Designing a nanobody against quinol monooxygenase YgiN

The target is quinol monooxygenase YgiN from Streptosporangiales.

Target sequence: MSAGESGPPSRVCRALVWQAGPVIAIIRYSVPEERAAAFLEDAEGILDLFAAQPGYVRGRVARAVDEPGLWALVSEWEGAGFYRRALSAARMAMYPLMTLMINEPTAFEEVYPADG

Starting nanobody, numbered sequentially along the chain: EVQLQASGGGLVQAGGSLRLSCAASGRTSSITTMAWFRQAPGKEREFVTAIFVAFGFTSYTDSVKGRFTISRDNAKNTVYLEMNSLKPEDTAVYYCATRVGKRYDPELTPETFDYWGQGTQVTVSS

The two are predicted to dock like this:
Amino acid sequence: MSAGESGPPSRVCRALVWQAGPVIAIIRYSVPEERAAAFLEDAEGILDLFAAQPGYVRGRVARAVDEPGLWALVSEWEGAGFYRRALSAARMAMYPLMTLMINEPTAFEEVYPADG
Amino acid sequence: EVQLQASGGGLVQAGGSLRLSCAASGRTSSITTMAWFRQAPGKEREFVTAIFVAFGFTSYTDSVKGRFTISRDNAKNTVYLEMNSLKPEDTAVYYCATRVGKRYDPELTPETFDYWGQGTQVTVSS
Repeated sequence: MSAGESGPPSRVCRALVWQAGPVIAIIRYSVPEERAAAFLEDAEGILDLFAAQPGYVRGRVARAVDEPGLWALVSEWEGAGFYRRALSAARMAMYPLMTLMINEPTAFEEVYPADG
Repeated sequence: EVQLQASGGGLVQAGGSLRLSCAASGRTSSITTMAWFRQAPGKEREFVTAIFVAFGFTSYTDSVKGRFTISRDNAKNTVYLEMNSLKPEDTAVYYCATRVGKRYDPELTPETFDYWGQGTQVTVSS
């Protein structure tokens, strides 16, 4: 006999609906000085596309303090699925910059602070 | 130090479908690109499709667009090539290939790839 079903799932059972917590995405680029202005325009365009996507929290473009040519495009998301869908939506804007991109993981689950 | 095993080939009638897979093992963490190339008898090995590991972006040669789809398992060791609407001119040995590195290379010629699988035969009869 099956009894009762489904109320809202427990926290363990909700993995299929949302990722566990907020995500910080950090995409690093090695940008030659002569391309820096064009890169910044392209990075701003990518952040504009991200900002139009569900689950976007905020974004920034930054340069390394102690390493010339190293840049980061940083964005925050309510979950990893939102970030992944935003990458798909921004694909055409992001593809040309992949030649400058450093090959490393970009998505990090925020584990501290737990509440912001 | 990457080993590639391609499988899934076979004989199929024109208009049919096949799914190829390519499993990567070894030191896979620095792979930037996984790709399929093909070589028909008497011809040079040619690019078919690639997936860039970052973000899953894909590229296709014009003759297969709309018919072939490359995808990658999120567990990150296997890519697939779904081939639909096959034509006799798709007959070839299909090779999977990978390259590794710190940066991405937009060029998709055989010379830019570091590791190669043994190939799997696809034969499309009319």

All structures and outcomes here are computed rather than measured, with each effect judged by comparing predicted interfaces.

What happens when the nanobody takes Phe52Asp and Phe55Asn in CDR2? Phe52 rests against target Tyr95 and Met98, and Phe55 against target Ile27, Leu87, Met94, Met101 and Thr106.

Result: The variant is predicted to bind far worse, and the starting design remains the incumbent. No reliable binding pose emerges. Small polar groups probably suit this greasy surface poorly, though the two effects cannot be separated.

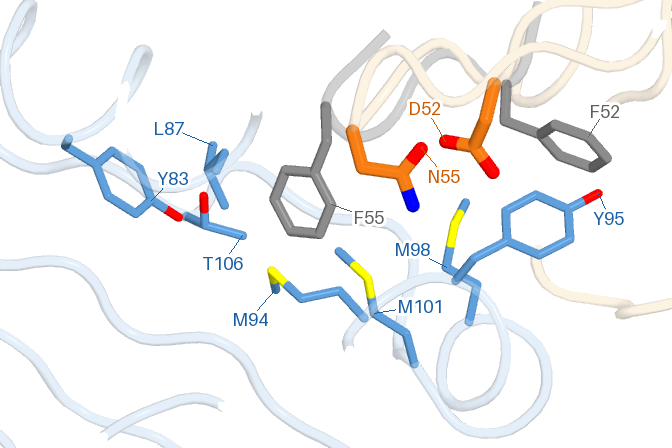
Phe52Asp and Phe55Asn overlaid on the earlier pose, with old side chains gray, new ones orange and target residues, including Tyr95 and Met101, blue. In every panel, a dashed line is a polar contact in that particular model; a bond that most other predictions lack is treated as absent in the text.

How does Phe57Thr fare alongside Arg103Asn? In CDR2, Phe57 contacts target Arg91, Met94, Tyr95 and Met98, while Arg103 in CDR3 only grazes target Ser30, Thr99, Leu100 and Met101.

Result: Computed binding goes down sharply, so the incumbent stays. Again the nanobody cannot be placed with confidence. Losing the well-packed phenyl ring seems the likelier cause.

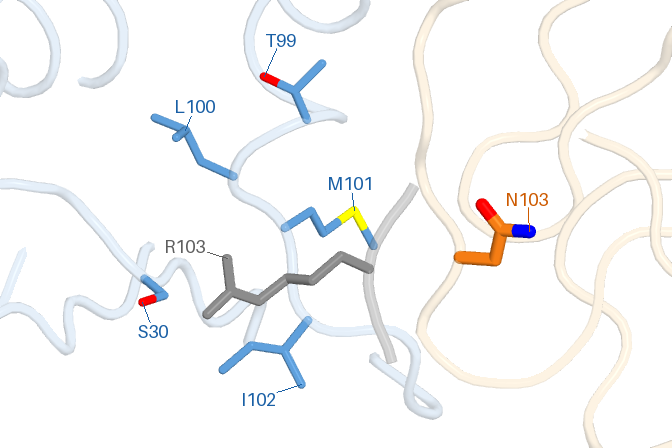
Arg103Asn overlaid on the earlier pose, near target Ser30, Thr99 and Leu100.

What if that same ring is replaced through Phe57Met, together with Gly101Glu? Gly101 in CDR3 makes a backbone hydrogen bond to target Asn103.

Result: Predicted binding is about the same, and neither mutation is kept. Met57 touches only target Met98, and Glu101 has no stable partner. Binder Phe52 leaves the helical patch for target Asn103, which trades hydrogen bonds from binder Ser30 and Gly101 for ones from Thr32 and Thr33. This rearrangement may offset the lost packing.

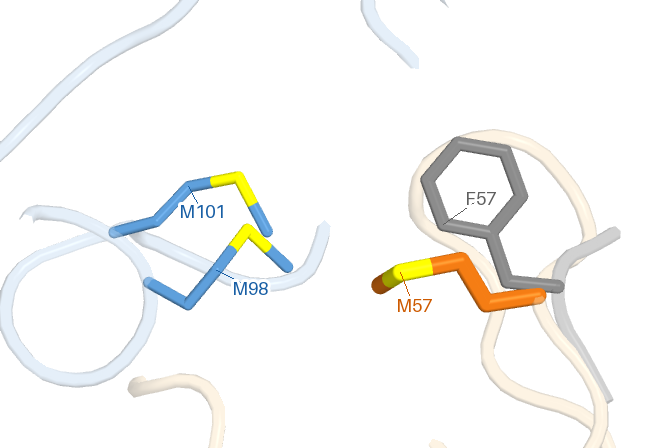
Phe57Met near target Met98 and Met101, with the old binder overlaid on the new pose.

What do Thr32Asn and Phe55Leu do together? Thr32 in CDR1 leans on target Asn103, and Phe55 occupies the patch around target Ile27, Leu87 and Met101.

Result: The pair is expected to enhance affinity, and this variant becomes the incumbent. Asn32 still meets target Asn103, and Leu55 keeps the ring's partners except Met94. Binder Ile31 gains a backbone hydrogen bond to target Asn103 and Phe57 reaches target Leu87, although binder Ala54 and Thr58 lose contacts. Leucine may preserve the hydrophobic fit while letting its neighbours settle, but either mutation could be responsible.

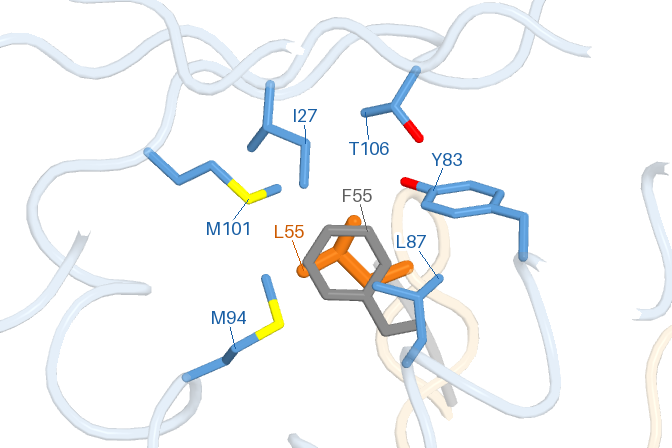
Phe55Leu among target Ile27, Leu87, Met94 and Met101.

How does the interface respond to Ala54Leu and Ser59Trp in CDR2? Ala54 brushes target Met101, Asn103, Glu104 and Thr106, and Ser59 just reaches target Tyr95.

Result: Computed binding is essentially unchanged, and the incumbent stays. Leu54 packs against the residues alanine brushed, plus target Pro105, while Trp59 only skims target Arg91. Binder Lys102 gains a salt bridge to target Glu104, but Leu55 loses target Ile27. Added contact need not bring a predicted gain.

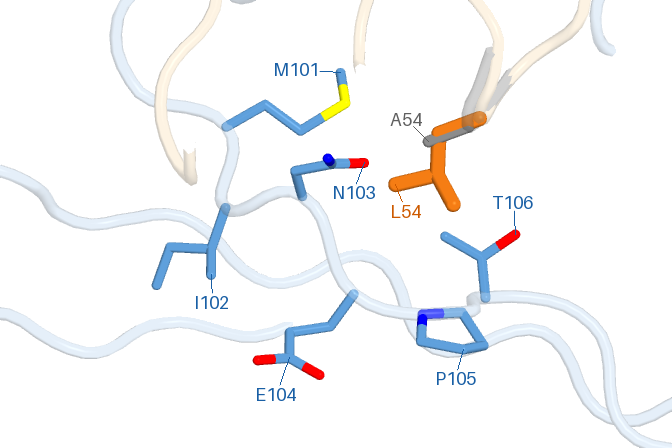
Ala54Leu beside target Met101 through Thr106.

What follows from Arg103Tyr and Asp105Ser in CDR3? In the incumbent, Arg103 hydrogen-bonds to the backbone of target Thr99 and touches target Leu100. Asp105 has no lasting contact.

Result: This variant is predicted to bind better, and both mutations carry forward. Tyr103 lies against target Ser30 and Ile102, binder Lys102 also gains target Ile102, and Ser105 remains free. The flat ring may suit this spot better than a flexible cation, though removing the aspartate could also matter.

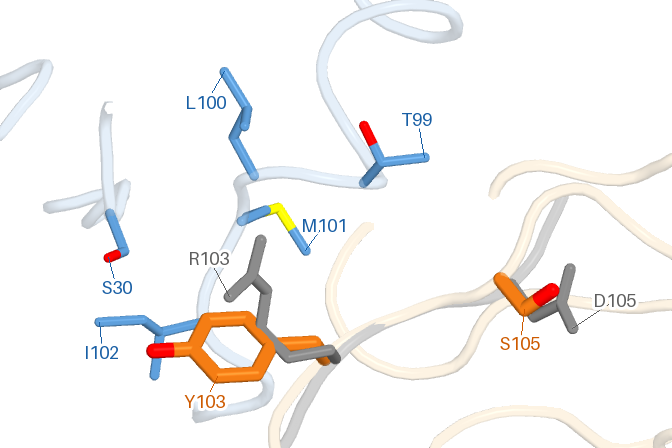
Arg103Tyr and Asp105Ser, shown with target Ser30, Thr99 and Ile102.

What does Pro106Leu do alone? Pro106 in CDR3 sits against target Thr99.

Result: Computed binding goes up, making this the new incumbent. Leu106 keeps target Thr99 and adds target Tyr95. The longer nonpolar side chain probably covers helix surface that proline cannot reach.

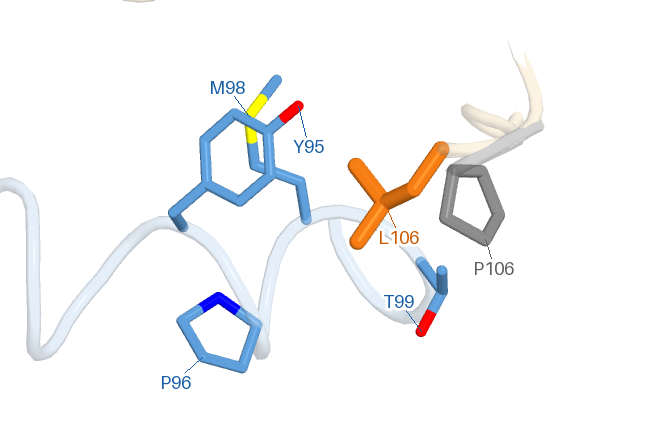
Pro106Leu next to target Tyr95 and Thr99.

What if Leu55Phe and Tyr103Arg restore two starting residues? Leu55 contacts target Ile27, Leu87 and Met101, and Tyr103 rests on target Ser30.

Result: The pair is expected to reduce affinity and is dropped. Phe55 adds target Met94 and Thr106, but Arg103 makes only glancing contact. The contacts gained earlier by binder Ile31, Phe57 and Lys102 disappear, suggesting that the fit of neighbouring residues outweighs extra packing at position 55.

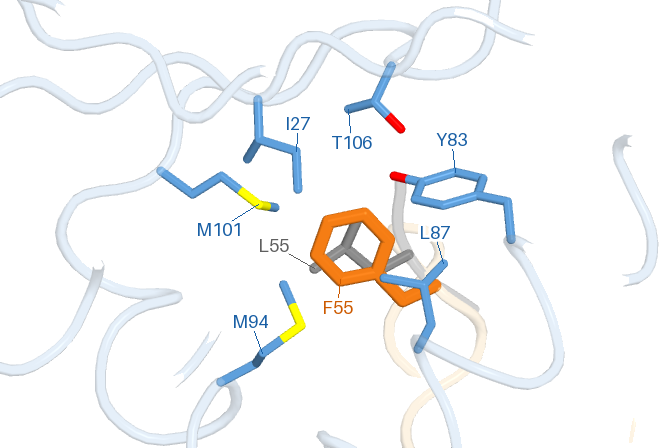
Leu55Phe among target Ile27, Leu87, Met94 and Thr106.

And if Leu55Phe is paired with Leu106Ala? Leu55 starts in the same hydrophobic patch, while Leu106 spans target Tyr95 and Thr99.

Result: A large predicted loss leaves the incumbent in place. Phe55 spreads across more of the target, but Ala106 retains only target Thr99. Binder Ile31 and Thr58 lose backbone hydrogen bonds, and Phe57 loses target Leu87. Extra bulk at 55 and shorter reach at 106 may both contribute.

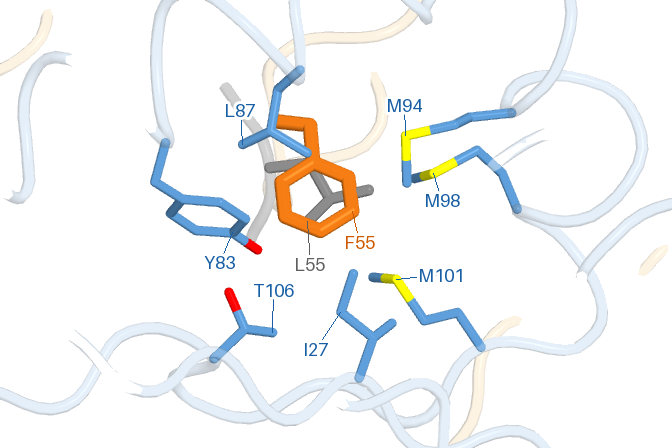
Leu55Phe with target Leu87, Met94, Met98 and Met101.

What is the effect of Gly101Arg alone? Gly101 has no side chain and bonds to target Asn103 through its backbone.

Result: The variant is predicted to bind worse, so glycine stays. Arg101 keeps the hydrogen bond and adds nothing, while binder Lys102 loses target Ile102. Arginine may disturb the loop, although the earlier neutral variant carrying glutamate here suggests that glycine is not indispensable.

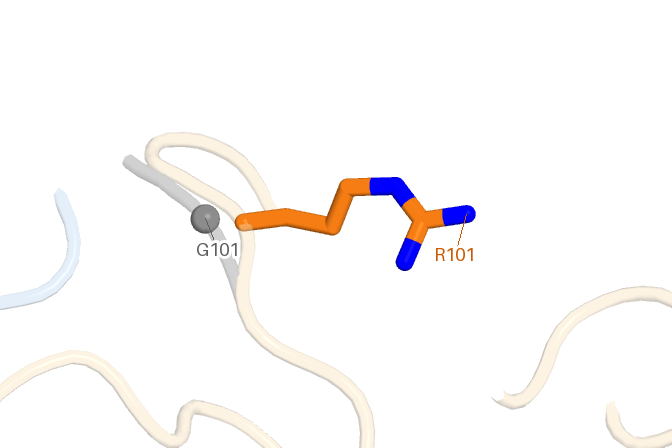
Gly101Arg, with no target residue near enough to draw.

How do Arg99Gln and Leu106Pro play out in CDR3? Arg99 has no persistent target partner, and Leu106 touches target Tyr95 and Thr99.

Result: Computed binding goes down, and the incumbent holds. Gln99 finds no partner either, and both Pro106 and binder Phe57 now miss target Tyr95. This agrees with the predicted gain from leucine alone, though a cost from Gln99 is not excluded.

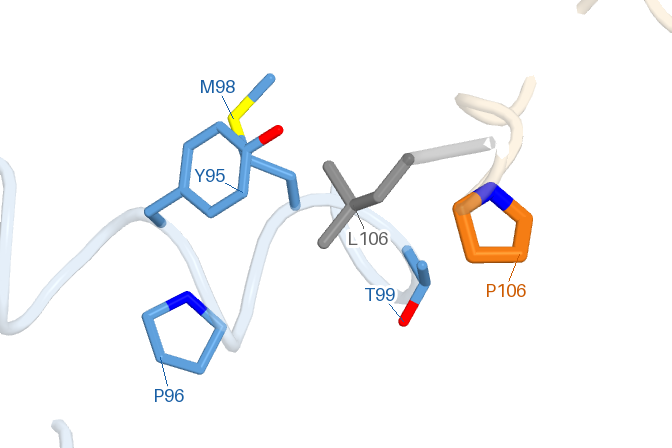
Leu106Pro beside target Tyr95 and Thr99.

What comes of Ser29Thr and Phe57Tyr? Ser29 in CDR1 grazes target Asn103, while Phe57 lies across target Leu87, Arg91, Met94, Tyr95 and Met98.

Result: Expected affinity stays about level, and the variant is not adopted. Thr29 makes no stable contact. Tyr57 keeps all the ring's partners and hydrogen-bonds to the backbone of target Leu87, which may merely repay the cost of taking water away from the hydroxyl.

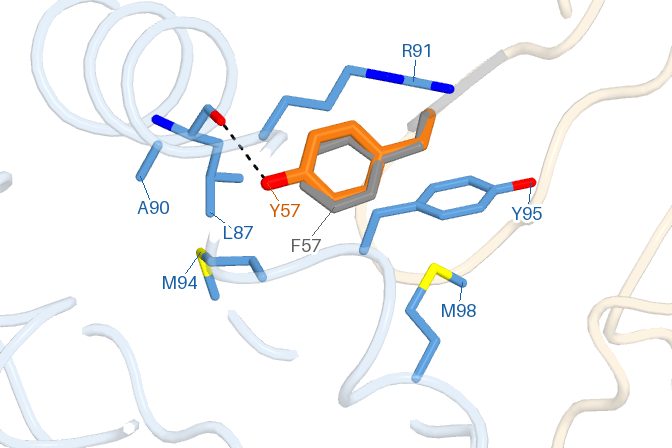
Phe57Tyr along target Leu87, Arg91, Met94 and Tyr95.

Where do Leu55Met and Lys102Tyr lead? Leu55 meets target Ile27, Leu87 and Met101. Lys102 touches target Ile102 and pairs backbone to backbone with target Asn103.

Result: There is a predicted loss, and neither mutation is kept. Both new residues preserve the old contacts, and Met55 adds target Thr106, so the contacts do not explain the outcome.

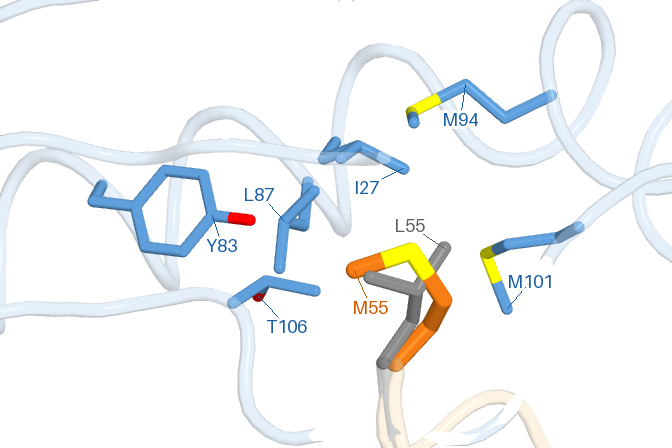
Leu55Met among target Ile27, Leu87, Met101 and Thr106.

What about Phe57Thr with Gly101Asp? Phe57 covers the helical surface from target Leu87 to Met98, and Gly101 bonds to target Asn103.

Result: The pair is expected to reduce affinity greatly and is discarded. Asp101 keeps the backbone bond, but Thr57 reaches only target Arg91. Binder Ile31 and Thr58 lose their hydrogen bonds, and Leu55 swaps target Ile27 for Met94. The missing ring is the likely, though not isolated, cause.

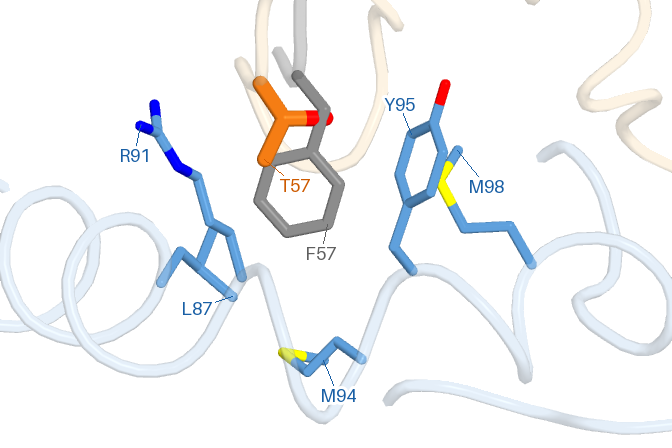
Phe57Thr with target Leu87, Arg91, Tyr95 and Met98.

How does Phe57Gln fare by itself? The ring it replaces contacts target Leu87, Arg91, Met94, Tyr95 and Met98.

Result: Computed binding falls steeply, and phenylalanine stays. Gln57 holds only target Arg91, although binder Leu106 picks up target Met98. A polar amide apparently cannot replace nonpolar packing here, which fits the tolerance of tyrosine and methionine and the losses with threonine.

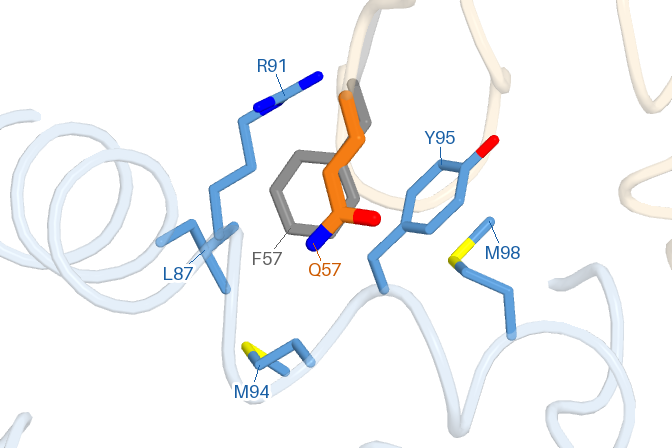
Phe57Gln with target Leu87, Arg91, Met94 and Tyr95.

The best design overall carries Thr32Asn, Phe55Leu, Arg103Tyr, Asp105Ser and Pro106Leu. It is predicted to bind far better than the starting nanobody, with a confidently modelled interface.

Final sequence: EVQLQASGGGLVQAGGSLRLSCAASGRTSSINTMAWFRQAPGKEREFVTAIFVALGFTSYTDSVKGRFTISRDNAKNTVYLEMNSLKPEDTAVYYCATRVGKYYSLELTPETFDYWGQGTQVTVSS

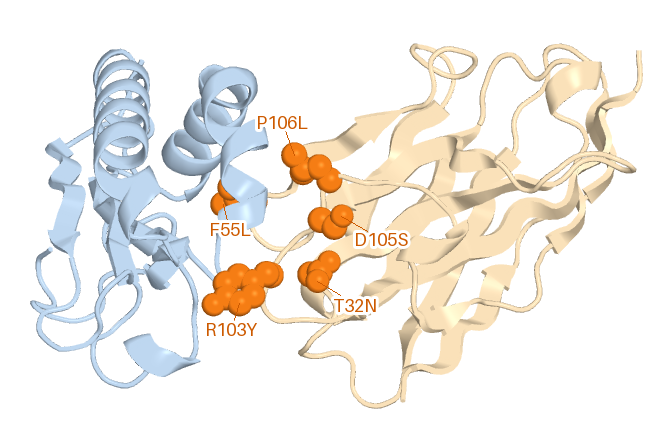
The final complex, with the target pale blue, the nanobody pale orange and the mutated side chains as orange spheres.

Against this target, the predictions favor nonpolar coverage of the helical surface. That means an aromatic ring at binder position 57, Phe52 against target Tyr95 and Met98, and a leucine at 106 spanning target Tyr95 and Thr99. They also lean toward leucine at 55, facing target Ile27, Leu87 and Met101, and tyrosine at 103, facing target Ser30, although neither was tested alone.

The polar anchor is target Asn103. It is held by the backbones of binder Ser30, Ile31, Gly101 and Lys102, with Asn32 packed alongside and a further hydrogen bond from Tyr104. The predictions favor preserving this network and avoiding arginine at 101, glutamine or threonine at 57, and small polar residues at 52 and 55 together. Added bulk at 54 and 59 brings no computed benefit.